Reshaping a minibinder against a putative MerR family regulator

A site that mixes greasy and charged side chains poses a double problem: a binder must cover the nonpolar surface closely without stranding polar groups away from water. The target here, a putative MerR family transcriptional regulator from Actinomycetota, presents methionines, leucines and aromatic rings interspersed with acidic residues.

Target sequence: MSDLKPCIHTLPAWTAAGIRAVVPMSELPTVFPETFDKVARLVTAAGGMVVGPAYARYFGMPTDVVDMEIGFGIAAPVESEELVVTAHPTRRAVIATHIGPYDTLAESYEKLMPWLESQDLDLDDSMFEFYDTGPEVPPADTVTRLVFPLD

Starting minibinder: RRRIEEGRRVRVYYANGDGEEEEIEIESEEEIVVDEDGEEVLIEAENEIRVNGRLVMELSQRVPQPNAEKAKQYIALRRRMLFWAALAILKRQ

This is the structural model for those sequences.
């Protein structure tokens, strides 16, 4: 099923538009779809264009509340009072690719844990999930990248 | 030998895809054992995720680390990974 192949890669520069919030863990199933829809609307209303993958970024140590940002890659920066727009520079990161249904993603984190533990890396205190495939793709072919920027 | 012990239990109730309430429980227990001159550091870790009381993930490890600072970084990473796995379970819908 999953062929993670974690490796250090160079992420090219990209521009993100998202909404940052501290969200109760219990609300995540409704917050994700609602926030993706809101970000897409706000980008379009600001004259921008969604071009990159959907993403979630998790900051720090989660508890029963999660400090996170949900959004999309965009073609060029936009101005909006409600969006956090970030120009991400080229950056080294550990990237592990999950291919398969989202309900098996936890197994990929479980497998990745000992690999990361075996490395002597200084990781950023945030990480990204990039949802590289759209809903038109069958679940078995869904691609999610787990991305851990290096300090 | 000195022992630095940390334990956590987080329990979250949420509505699944069928609208029924589910419970996810995340339990982590880590100990850092440091010898008296601070040169040997060992982590003893036990991590579990349960859904409606059923165990869905369990990790137990004893891991040497070069120093206490690295051991704390290791525990922080492990806890984040455990929570990200739990979020993935919760987000299945």
């Amino acid at each position: 099923m999953s062929d993670l192949k974690p490796c250090i890669h160079t992420l090219p520069a990209w521009t993100a538009a998202g909404i940052r919030a501290v969200v109760p863990m219990s609300e995540l199933p409704t917050v994700f779809p609602e926030t993706f829809d809101k970000v897409a609307r706000l980008v379009t209303a600001a004259g921008g264009m969604v071009v990159g993958p959907a993403y979630a970024r998790y900051f720090g140590m989660p508890t029963d509340v999660v400090d996170m940002e949900i959004g999309f890659g965009i073609a060029a920066p936009v101005e909006s009072e409600e969006l956090v727009v970030t120009a991400h520079p080229t950056r080294r990161a550990v990237i592990a690719t999950h291919i398969g249904p989202y309900d098996t993603l936890a197994e990929s984190y479980e497998k990745l844990m000992p690999w990361l533990e075996s490395q002597d890396l200084d990781l950023d205190d945030s990480m990204f999930e990039f949802y590289d495939t759209g809903p038109e793709v069958p679940p078995a072919d869904t691609v999610t990248r787990l991305v851990f920027p290096l300090d | 030998r000195r022992r630095i012990e940390e334990g956590r239990r987080v329990r979250v109730y949420y509505a699944n895809g069928d609208g029924e309430e589910e419970e996810i429980e995340i339990e982590s227990e880590e100990e850092i054992v440091v010898d008296e001159d601070g040169e040997e550091v060992l982590i003893e870790a036990e991590n579990e995720i349960r859904v409606n009381g059923r165990l869905v993930m369990e990790l137990s490890q004893r891991v040497p680390q070069p120093n206490a600072e690295k051991a704390k970084q290791y525990i922080a990473l492990r806890r984040r990974m455990l929570f990200w796995a739990a979020l993935a379970i919760l987000k299945r819908q």

The binder meets this site mainly through one helix, assisted by several strands and its C-terminal tail. All structures, and all verdicts on whether binding improves, worsens or holds steady, are computed rather than measured. Each step mutates the reference, the best design so far, which is initially the starting sequence. Mutations always refer to the binder.

Step 1. I26->L + R78->K + R92->H is predicted to be strongly deleterious. The variant has no reliable docked arrangement. In the reference, the binder's strand residue I26 touches target M25, helical R78 lies against target M113 and forms a salt bridge with E117, and R92 in the tail rests on target D103. Lysine keeps the charge but shortens the reach, while histidine is shorter than arginine and mostly neutral. Any of the three mutations could be responsible.

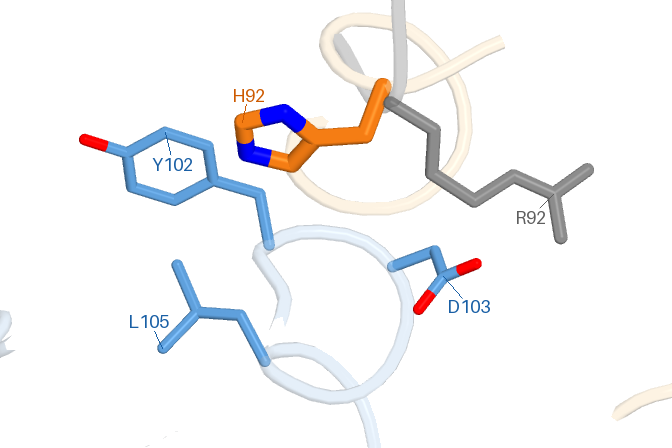
R92->H near target Y102, D103 and L105, with the old side chain gray, the new one orange and target residues blue, as in all the close-ups. Throughout, dashed lines are the polar contacts of just the one model drawn; the text follows the consensus of the predictions, so the two can differ.

Step 2. With R78->Y + L82->K, the binder is predicted to bind far worse. Tyrosine cannot reproduce the salt bridge from binder R78 to target E117, and lysine puts a charge at a helix position that only grazes target M113. Both are plausible costs, but no dependable complex emerges to distinguish them.

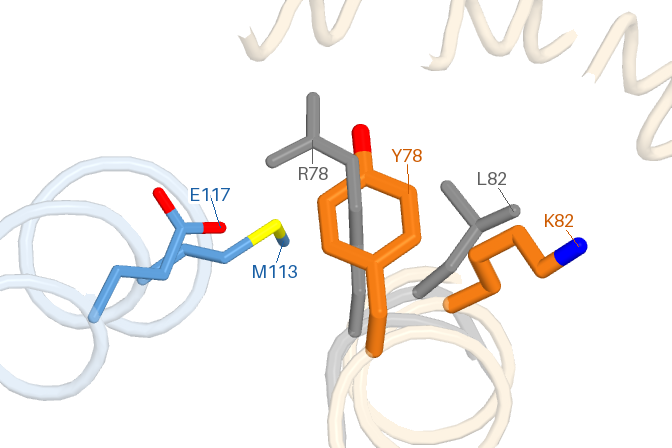
R78->Y + L82->K overlaid on the reference pose, with target M113 and E117.

Step 3. R92->F is expected to reduce affinity sharply. This mutation alone leaves the binder's placement uncertain. It exchanges a flexible, positive side chain beside target D103 for a rigid, nonpolar ring, which probably suits that acidic neighbor poorly.

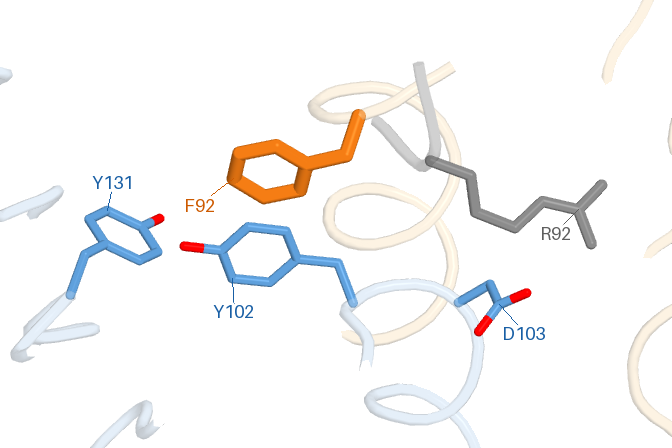
R92->F with target Y102, D103 and Y131.

Step 4. The prediction for L90->A is a large loss of affinity. Near the end of the binder's helix, L90 covers target M25 and P29. A methyl group is unlikely to span that nonpolar patch, which may be why the variant cannot be docked with confidence.

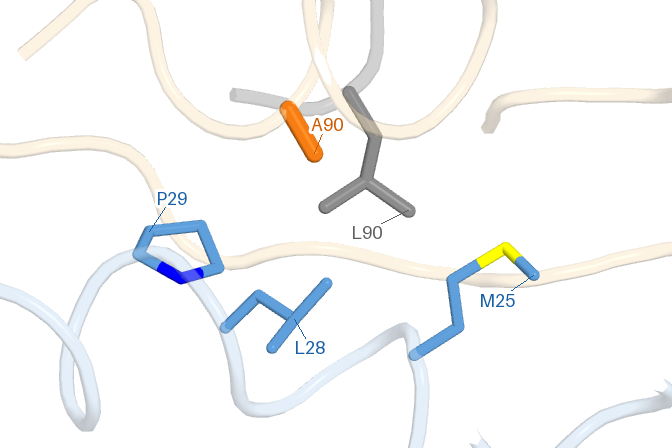
L90->A with target M25, L28 and P29.

Step 5. Q61->E + R92->Y is predicted to bind much worse. No trustworthy pose is found. Binder Q61, on a strand, just brushes target P114 and E117, so glutamate could bring like charges together. Tyrosine again replaces the arginine beside target D103 with a ring. The result echoes step 3, although the two mutations cannot be separated here.

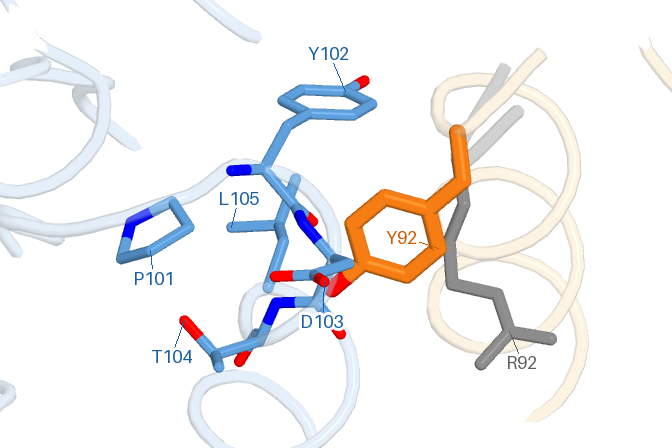
R92->Y overlaid on the reference pose, with target P101, Y102, D103, T104 and L105.

Step 6. I89->V is predicted to be deleterious. The binder's helical I89 sits against target A106, which valine, one carbon smaller, hardly reaches. Elsewhere, binder R78 loses contact with target M113, while binder R8 gains a hydrogen bond to the backbone of target P62. The helix may seat a little differently, but these mixed changes do not establish a cause.

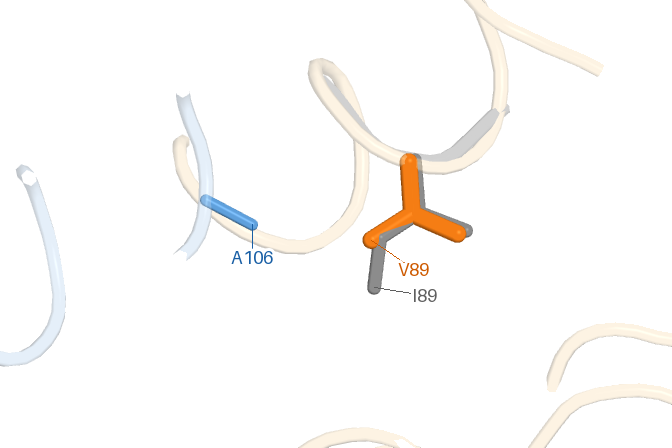
I89->V with target A106.

Step 7. For Y14->S + L90->A, affinity is expected to fall steeply. Binder Y14 extends from a strand to target S26, next to the patch covered by binder L90. Both side chains shrink, and the complex is no longer well defined. Since L90->A is already very costly in step 4, this says little about serine itself.

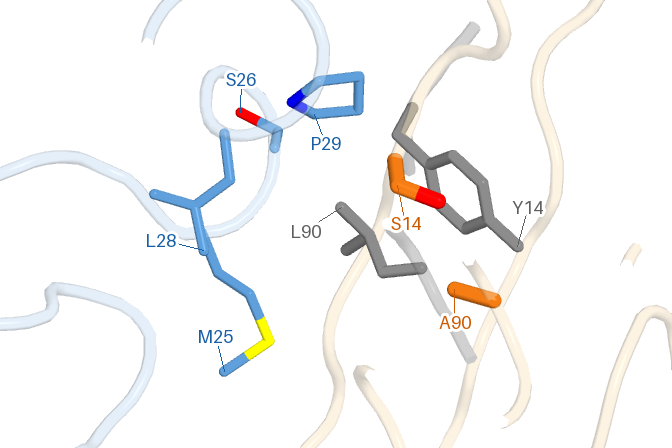
Y14->S + L90->A overlaid on the reference pose, with target M25, S26, L28 and P29.

Step 8. R80->I + L82->A is predicted to be highly deleterious. On the binder's helix, R80 lies along the target loop at G60 and M61, while L82 only skims target M113. Isoleucine lacks arginine's reach and hydrogen-bond donors, and alanine removes nonpolar bulk. Without a credible pose, either remains a suspect.

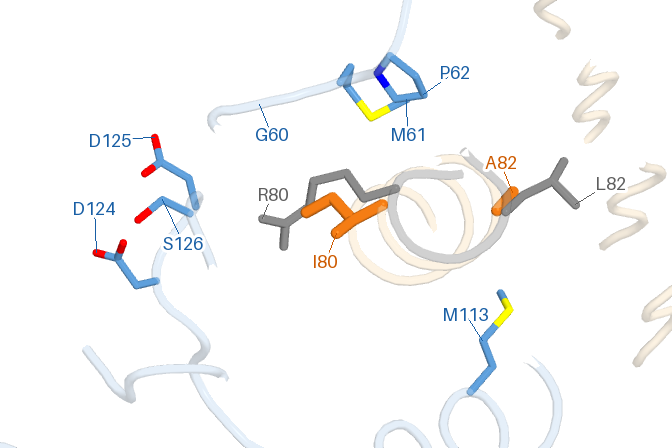
R80->I + L82->A with target G60, M61, P62, M113, D124, D125 and S126.

Step 9. The W84->F + A85->H variant is predicted to bind far worse. Its position on the target is unresolved. At the center of the interface, binder W84 nestles among target Y58, Y109, M127 and F148, and binder A85 fits against target A106 and Y109. Phenylalanine may underfill the first space, or histidine may crowd the second.

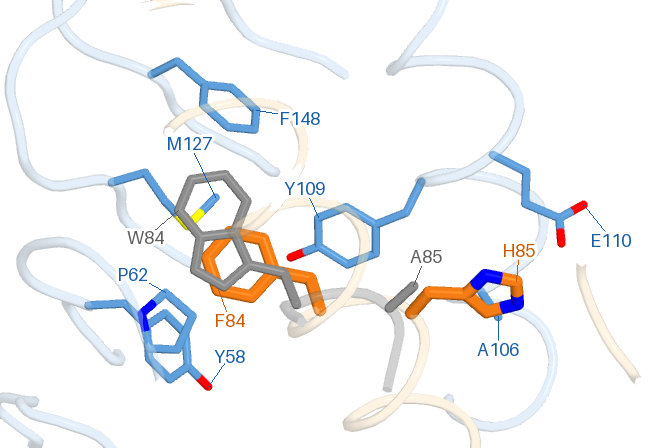
W84->F + A85->H with target Y58, P62, A106, Y109, E110, M127 and F148.

Step 10. L87->I is expected to enhance affinity. Both side chains reach from the binder's helix to target M25, L28, Y58 and V66, so the contacts do not explain the gain. Moving the branch closer to the backbone may fit this hydrophobic pocket better. The variant becomes the reference.

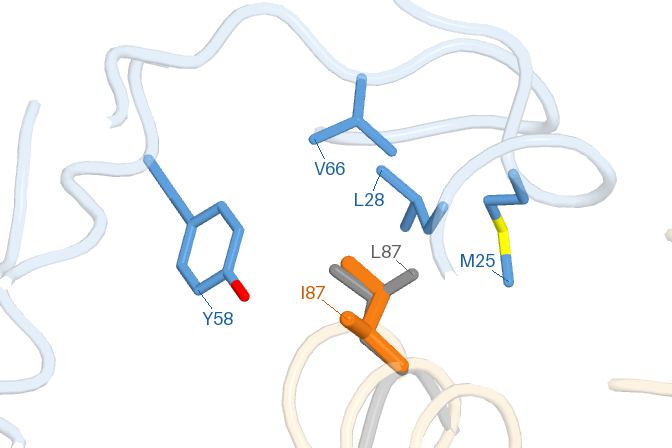
L87->I with target M25, L28, Y58 and V66.

Step 11. A large drop in affinity is predicted for F83->E. The ring of binder F83 projects from the helix onto the target loop at P62 and T63. Glutamate gives up that broad nonpolar face and brings a negative charge near target D64, which could explain why no convincing complex forms. The reference keeps F83.

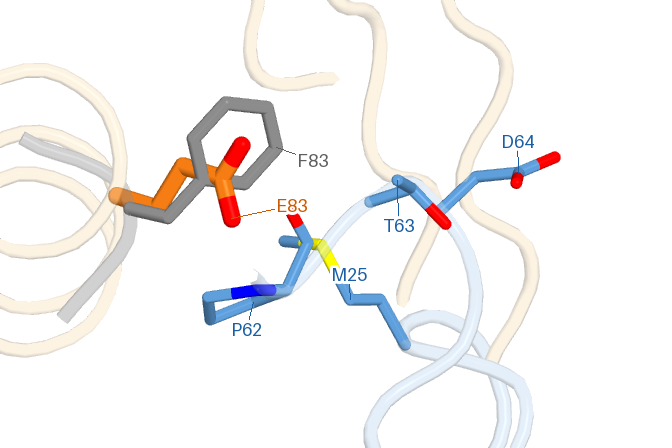
F83->E overlaid on the reference pose, with target M25, P62, T63 and D64.

Step 12. W84->Y + I89->R is predicted to be beneficial. Binder Y84 retains tryptophan's contacts with target Y58, Y109, M127 and F148 and adds P62. Binder R89 only lightly touches target A106 and D103, though its charge may complement the latter. A close fit to A106 therefore seems dispensable, despite step 6. The effects also spread. Binder R80 leaves target P62 for D125 and a hydrogen bond to the S126 backbone, and binder M81 gains contact with target F148. Meanwhile, binder R78 loses its salt bridge to target E117, and binder K91 its hydrogen bond to target Y131. Neither mutation can be credited alone, and both enter the reference.

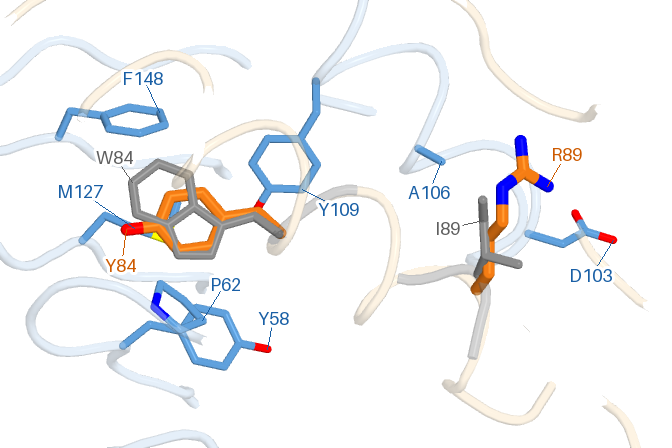
W84->Y + I89->R with target Y58, P62, D103, A106, Y109, M127 and F148.

Step 13. V10->P + Y74->D + A85->E is expected to reduce affinity severely. The modelled docking becomes unreliable, and each mutation carries a risk. Proline removes a backbone hydrogen-bond donor from the binder strand where V10 meets target D64. Aspartate replaces a ring lying against target E117 with a like charge. Glutamate needs room and solvation where binder A85 sits snugly against target A106 and Y109.

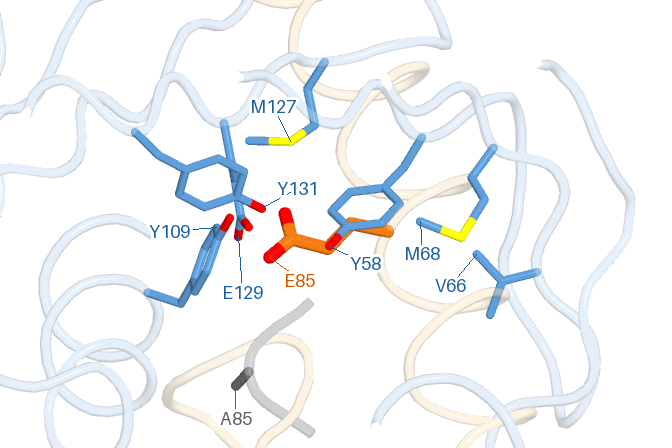
A85->E overlaid on the reference pose, with target Y58, V66, M68, Y109, M127, E129 and Y131.

Step 14. With K70->W, the design is predicted to bind much worse. Early in the binder's helix, K70 forms a salt bridge with target D120. Tryptophan is bulky and uncharged, so the lost pairing or the added ring may account for the absence of a well-supported pose.

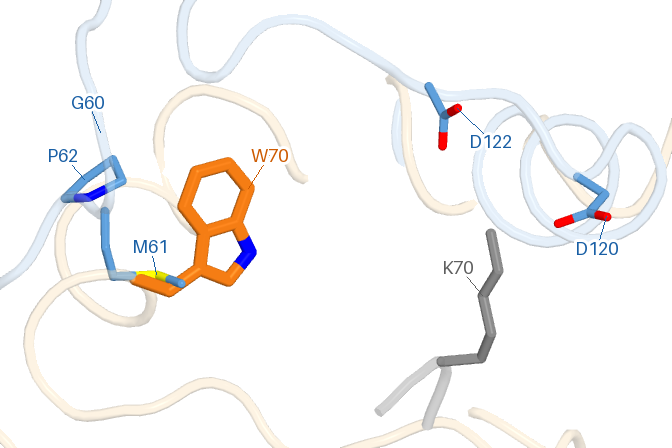
K70->W overlaid on the reference pose, with target G60, M61, P62, D120 and D122.

Step 15. V33->D + M57->L + M81->V is predicted to bind better. Strand position 33 of the binder makes no persistent target contact before or after. On another strand, binder L57 keeps methionine's contact with target E110 and adds A106. In the helix, binder V81 retains target Y109 and M113 but gives up L112, L116 and F148. Binder R89 also gains a hydrogen bond to the backbone of target D103. A smaller residue at 81 might let the helix settle differently, though no mutation is tested separately. All three are carried forward.

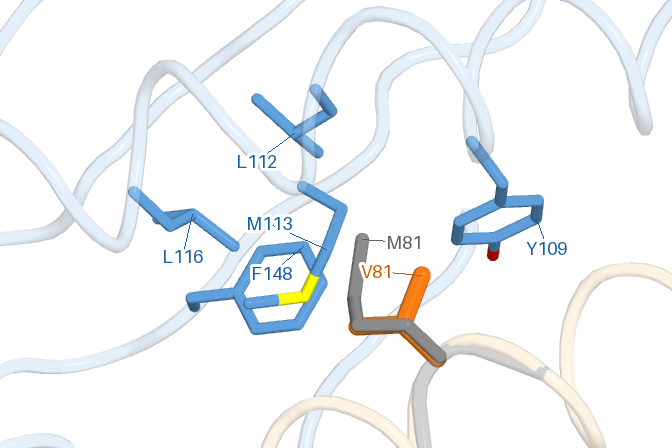
M81->V with target Y109, L112, M113, L116 and F148.

Step 16. R8->L + N52->D is expected to reduce affinity. The binder's strand residue R8 brushes target M61, P62 and T63, whereas leucine makes no lasting contact. Binder loop position 52 has no regular target partner in either form. Elsewhere, binder F83 gains target M61, but binder I26, L77 and I87 lose target M25, L123 and F32, respectively. This suggests a shift across the interface that cannot be assigned to either mutation. The reference is unchanged.

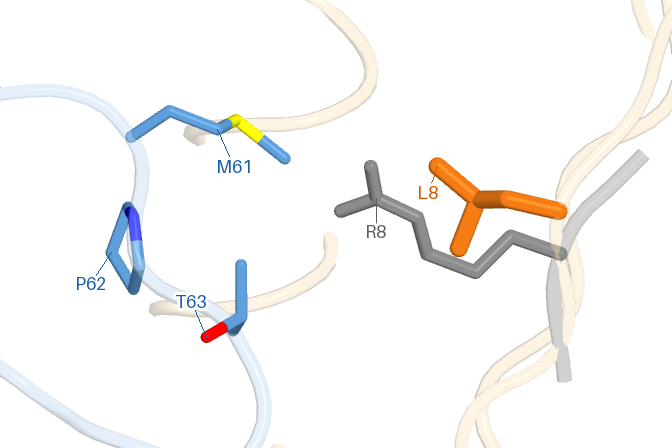
R8->L with target M61, P62 and T63.

The best design overall is that of step 15, carrying V33->D + M57->L + M81->V + W84->Y + L87->I + I89->R. It is predicted to bind far better than the start, with a confidently modelled interface.

Final sequence: RRRIEEGRRVRVYYANGDGEEEEIEIESEEEIDVDEDGEEVLIEAENEIRVNGRLVLELSQRVPQPNAEKAKQYIALRRRVLFYAAIARLKRQ

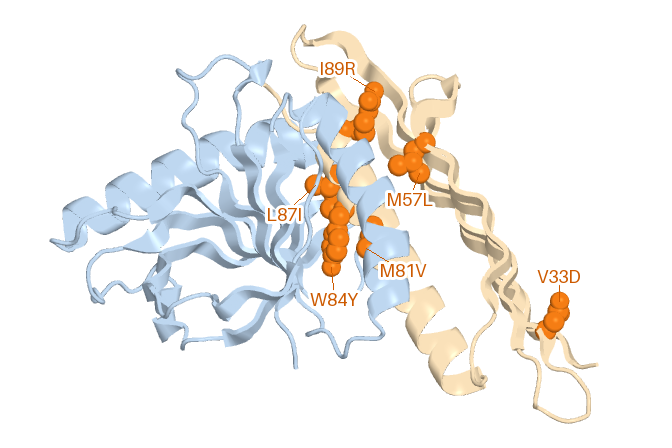
The final complex, with the target pale blue, the binder pale orange and the side chains that differ from the start as orange spheres.

Against this target, the predictions favor a helix with a well-fitted, largely nonpolar face. Single mutations support isoleucine at binder position 87 for the pocket of target L28, F32, Y58 and V66, leucine at 90 over target M25, and phenylalanine at 83 against target P62 and T63. Combined mutations suggest tyrosine at binder position 84 among the target's aromatic rings, alanine at 85, a compact valine at 81 and leucine at 57.

Around that core, the predictions favor long, positive side chains. Binder K70 pairs with target D120, while binder R80 and R89, supported only by combined mutations, hydrogen-bond to the target backbone. Binder K91, never varied, forms a salt bridge with target E129. Arginine is also preferred at binder position 92, although it ends up against target P29 rather than D103. The changes to avoid, as modelled, are aromatic rings at binder positions 70 and 92, glutamate at 83, valine at 89 and alanine at 90, and, less certainly, bulky or charged residues at 85.